The target was a virion morphogenesis protein from Prevotellaceae.

Target sequence: MTPQQFLQFLQQYGREIEQARQRTLPIKVGRIAKDHFQDNFRRGGFVDGGLHPWLRTHRQKYAHGAGKQYKPLMSSRQNLYGSIAYAPTDAAVTIGTSVPYANIHNSGGDIVVTKRMKRFFWAKFREENGDSWARKHKNSEADFWYRMAQKPVGSTIHIPQRKFIGESRELDEIIEQAIDKEIEDIISK

Starting minibinder sequence: QPPRRIKKPKKPLSEDDIIEILGALFTTDDPEEKKRLKKLLMSDGMGYEISPSPEFPDSWGGIRFLR

All structures and effects on binding described here were computed by a predictive model, and none was measured in a laboratory.

In the first candidate, with F to L at position 26 and R to K at position 67, the predicted bond with the target was about as strong as in the starting design. In the binder's first helix, F26 had rested against target F9, L10, Y13 and I187, whereas the smaller leucine kept only the last two. Loop position 67 merely grazed the target with either side chain. Neither mutation was kept.

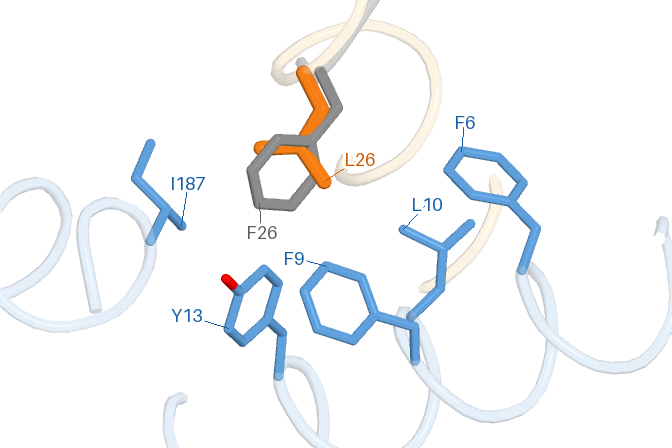
F to L at position 26, with the old side chain in gray, the new one in orange, and target F6, F9, L10, Y13 and I187 in blue. Dashes in these pictures mark polar contacts in a single prediction; some don't hold up in repeat predictions, and the text doesn't count them.

Per the model, E to R at position 55 probably left recognition of the target intact. This loop glutamate had leaned on target A87, while arginine, in a shifted pose, only brushed target T89. Neither formed a salt bridge, which may explain why reversing the charge mattered little. Glutamate stayed.

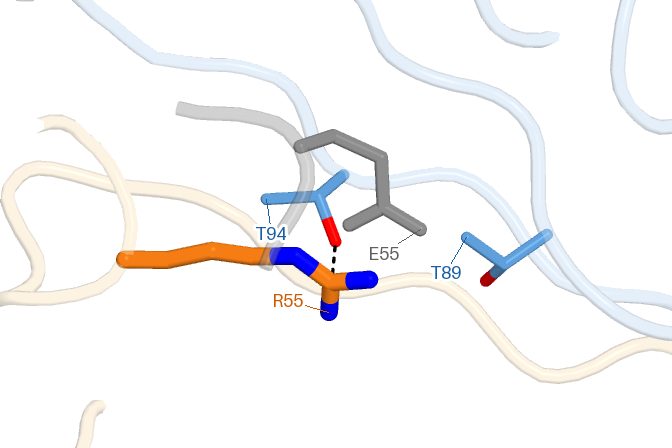
E to R at position 55 near target T89 and T94, with the old binder laid onto the new pose.

K to R at position 38, together with W to G at position 60, was expected to strengthen binding, and this candidate became the best design so far. In the second helix, arginine kept the salt bridge to target D180, lost the one to E184, and lay along target I183, E184 and I187. In the third strand, glycine gave up the tryptophan's contacts with target N103, N106 and I165. The pose shifted, perhaps because removing the bulky ring let the strand resettle, but the gain could not be assigned to either mutation alone.

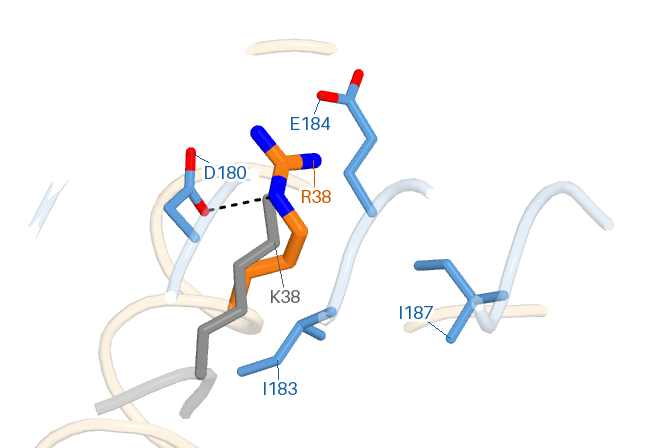
K to R at position 38 beside target D180, I183, E184 and I187.

F to M at position 56 was predicted to leave the binder about as potent as the best design so far. The loop phenylalanine had covered target T94, G96 and T97, whereas methionine met target Y101 in a different pose. The contacts did not explain the even outcome, and the mutation was set aside.

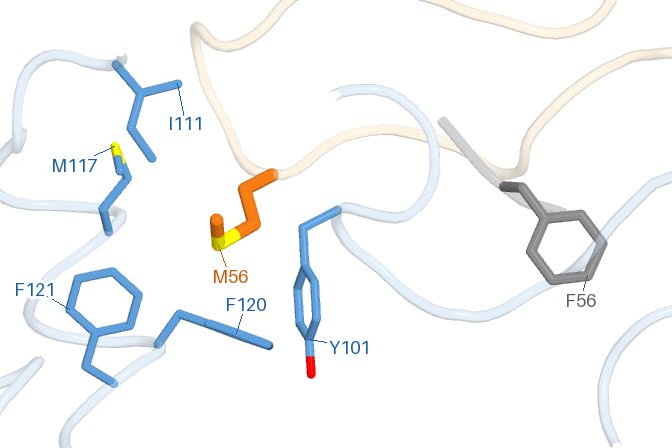
F to M at position 56 with target Y101, I111, M117, F120 and F121, the old binder superimposed on the new pose.

In the candidate combining R to K at position 38 with F to M at position 56, the modelled bond was weaker than in the best design so far. The pose again differed. Lysine paired with target E184 instead of D180 and lost I183, while methionine touched target I104. Since methionine alone had been tolerated, losing the arginine probably contributed, at least in this combination.

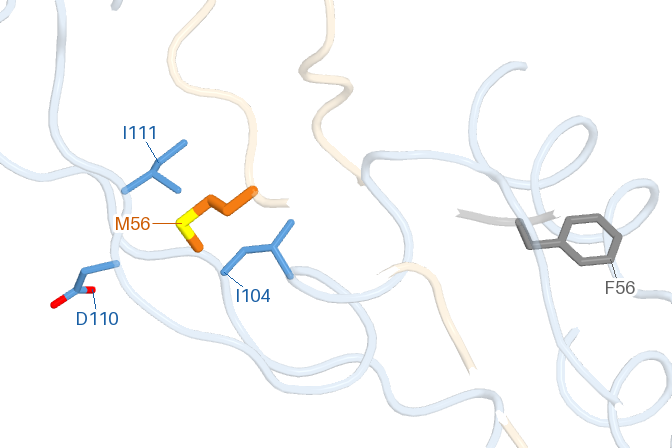
F to M at position 56 with target I104, D110 and I111, the old binder superimposed on the new pose.

According to the model, R to I at position 38 probably impaired recognition. Isoleucine still touched target I183 and E184, but lost I187 and the salt bridge to D180. A short, uncharged side chain seemed a poor match for this acidic stretch of target helix, and arginine remained.

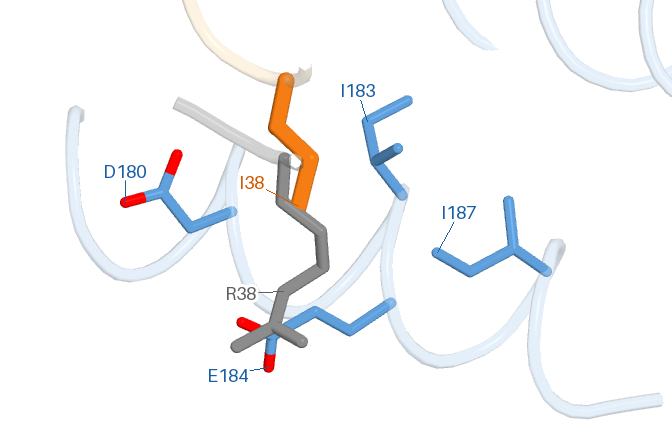
R to I at position 38 beside target D180, I183, E184 and I187.

The expectation for M to G at position 42 was stronger binding, and it joined the best design so far. Methionine, in the loop after the second helix, had pressed against target E176, I179 and D180, a surface that glycine only skimmed. Its neighbours gained, however: binder L41 reached target I17, binder S43 reached target I179, and binder R38 added a salt bridge to target E184. Less bulk or a freer backbone may have let this segment fit more closely.

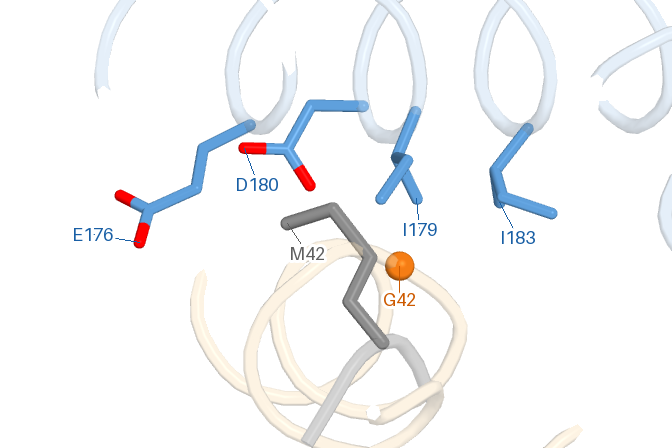
M to G at position 42 near target E176, I179, D180 and I183.

R to H at position 67 left the binder about equally potent in the prediction and was not retained. The terminal arginine had hardly reached target E18 and R21, while histidine lay against target W145 in a shifted pose. New contacts, including a backbone hydrogen bond from binder G47 to target V93, may have offset the lost salt bridge between binder R38 and target E184.

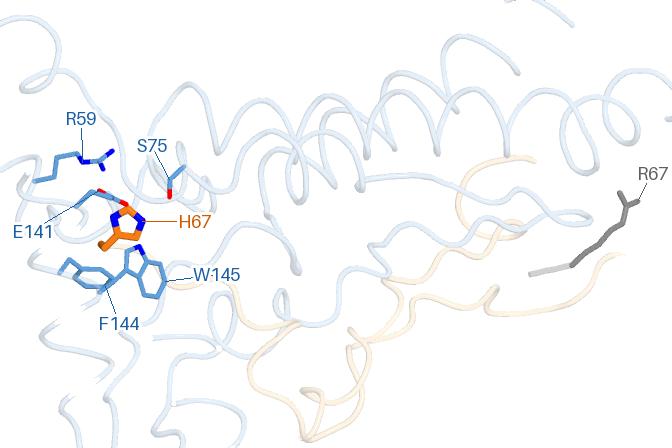
R to H at position 67 with target R59, S75, E141, F144 and W145, the old binder laid onto the new pose.

With Q to I at position 1 and D to N at position 58, the computed bond was about as strong as in the best design so far. The original loop residues had made only glancing contact with target S107 and N103, respectively, and neither replacement found a steady partner. Little seemed to depend on these side chains, and both mutations were dropped.

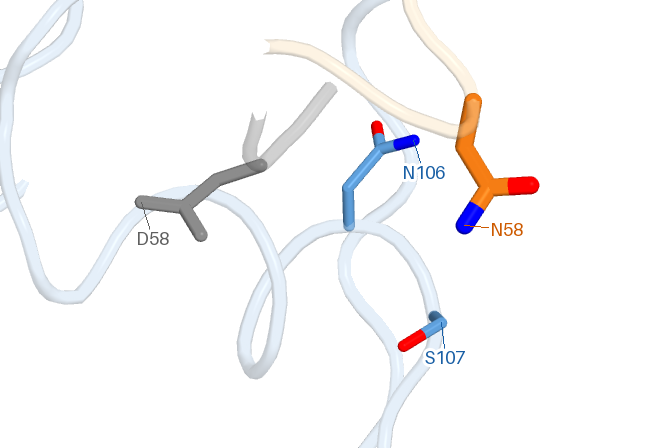
D to N at position 58 near target N106 and S107, with the old binder laid onto the new pose.

Per the model, F to V at position 65 probably preserved recognition. This third-strand phenylalanine had nestled among target L25, P26, V29 and I179, with its backbone hydrogen-bonded to target R21 and A91. Valine instead met target F120 in a shifted pose. The contacts did not explain why so large a loss was tolerated. Phenylalanine stayed.

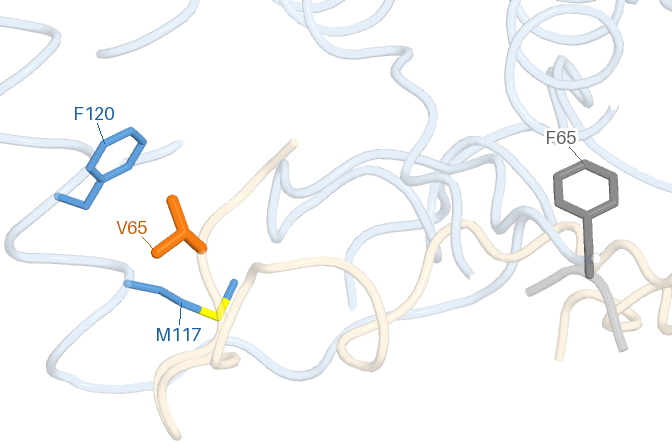
F to V at position 65 near target M117 and F120, with the old binder superimposed on the new pose.

F to Q at position 56 was expected to leave binding essentially unchanged. The ring had touched target T97, whereas glutamine had no lasting contact. The pose shifted and brought binder Y48 against target I95, among other rearrangements. As with methionine, the ring appeared dispensable, but its replacement was not carried forward.

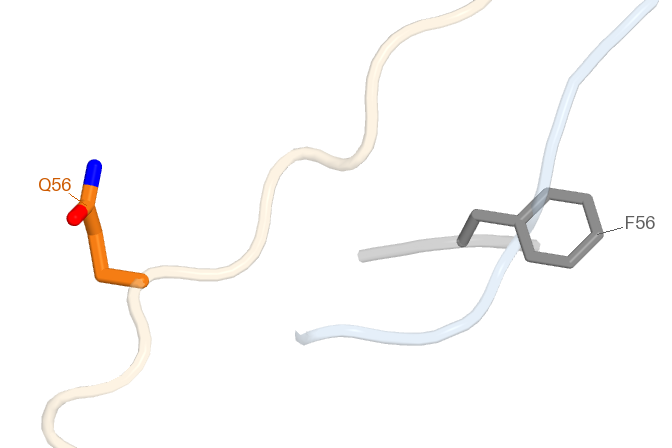
F to Q at position 56, with the old binder laid onto the new pose and no target residue close enough to draw.

G to I at position 61 was predicted to render the binder more potent, and this candidate became the best design so far. Glycine in the third strand had offered only a backbone hydrogen bond to target I95. Isoleucine kept that bond and added packing against target F37, I165 and G166, while binder I50 gained target L171 and I175. Branched side chains such as isoleucine suit strands, and this one probably filled a hydrophobic patch that glycine had left uncovered.

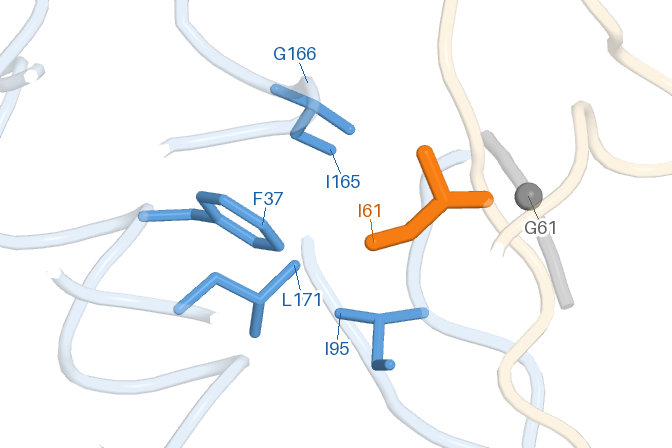
G to I at position 61 among target F37, I95, I165, G166 and L171.

In the candidate with R to K at position 38 alone, the predicted bond was about as strong as in the best design so far. By now the arginine rested only on target I187, and lysine exchanged that contact for a salt bridge to target E184. Any preference between the two basic residues thus seemed to depend on the surrounding design. Arginine was retained.

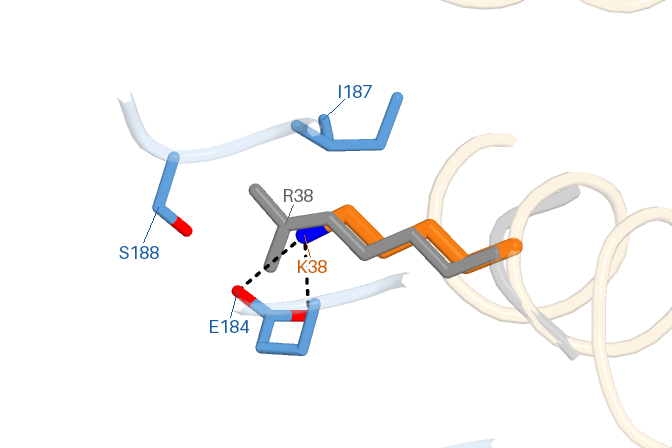
R to K at position 38 beside target E184, I187 and S188.

By the model's account, S to A at position 59 probably left recognition intact. This loop residue lost its side-chain hydrogen bond to the backbone of target T97, but kept the bond between the two backbones and its packing against target A102 and N103. The hydroxyl apparently added little, though serine stayed.

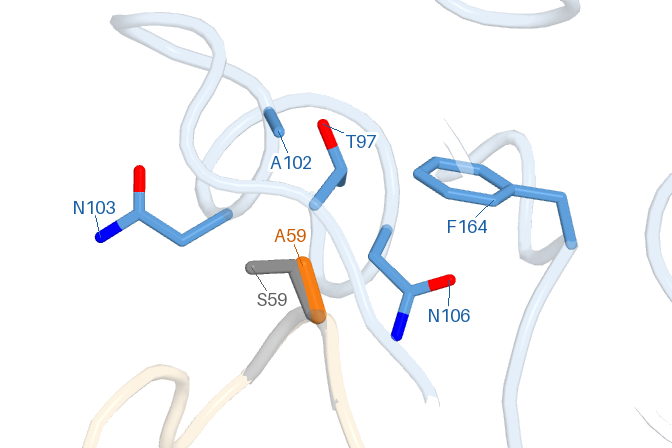
S to A at position 59 with target T97, A102, N103, N106 and F164.

K to Y at position 39 was expected to make little difference to binding and was not kept. In the second helix, tyrosine lay against target D180, where lysine had formed a salt bridge. Binder R5 also lost its bridges to target E167 and D172, while binder R67 gained contact with target R21. These charge pairs therefore appeared not to be essential.

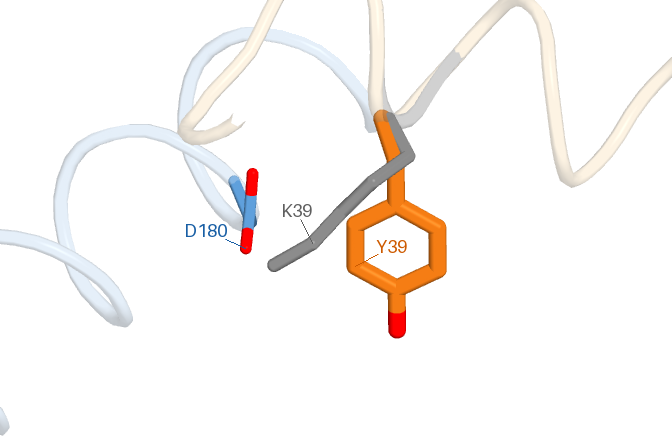
K to Y at position 39 beside target D180.

K to Y at position 7, combined with F to E at position 65, was predicted to render the binder far less potent than the best design so far. In the first strand, tyrosine forfeited the lysine's salt bridge to target E176. Glutamate lost the ring's contacts with target L25, P26, V29 and I179, along with the backbone hydrogen bonds. The pose shifted, and neither new residue held a steady contact. Because valine had been tolerated earlier, a charge facing this hydrophobic patch was a plausible cause, but neither mutation was tested alone.

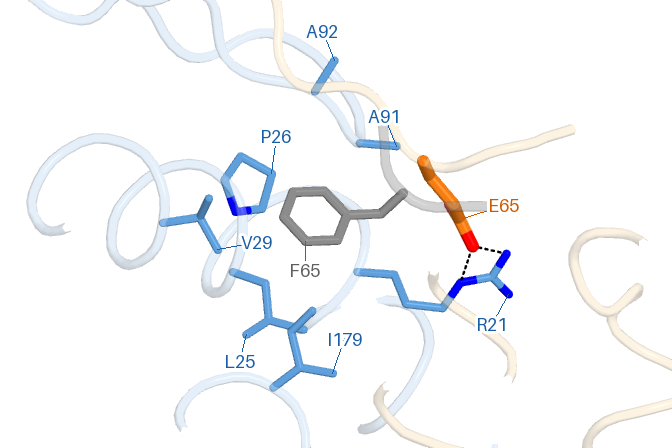
F to E at position 65 with target R21, L25, P26, V29, A91, A92 and I179.

The best design overall carried K to R at position 38, M to G at position 42, W to G at position 60 and G to I at position 61. Its interface was modelled with confidence, and its predicted binding was far better than that of the starting design.

Final sequence: QPPRRIKKPKKPLSEDDIIEILGALFTTDDPEEKKRLRKLLGSDGMGYEISPSPEFPDSGIGIRFLR

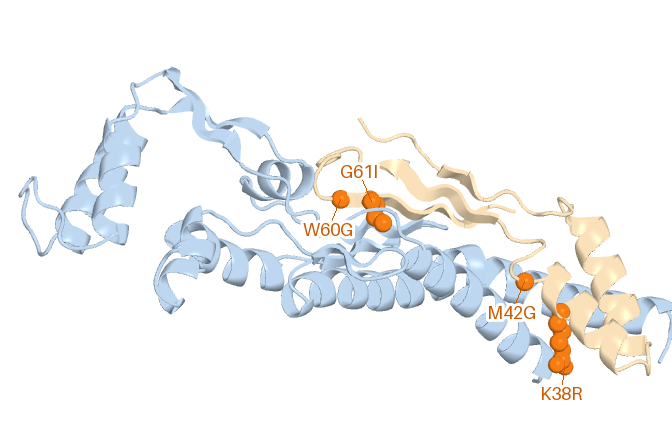
The final complex, with the target in pale blue, the binder in pale orange, and side chains that differ from the start as orange spheres.

Taken together, the predictions favored a binder whose third strand and adjoining loop paired with the backbone of target A91, V93, I95 and T97 while presenting hydrophobic side chains. The clearest case was I61, against target F37 and I165, with binder I63, F65, I50 and M46 extending the nonpolar surface. In the first helix, binder I19, L22, L25 and F26 covered a second patch around target L10, Y13 and I187. Near target D180 and E184, the predictions favored a long basic residue at binder position 38 and glycine over methionine at 42. Glycine at 60 was favored only as part of a pair, and binder positions 55, 56, 59 and 67 tolerated single substitutions without gain. The changes to avoid were isoleucine at 38, lysine at 38 together with methionine at 56, and above all tyrosine at 7 together with glutamate at 65.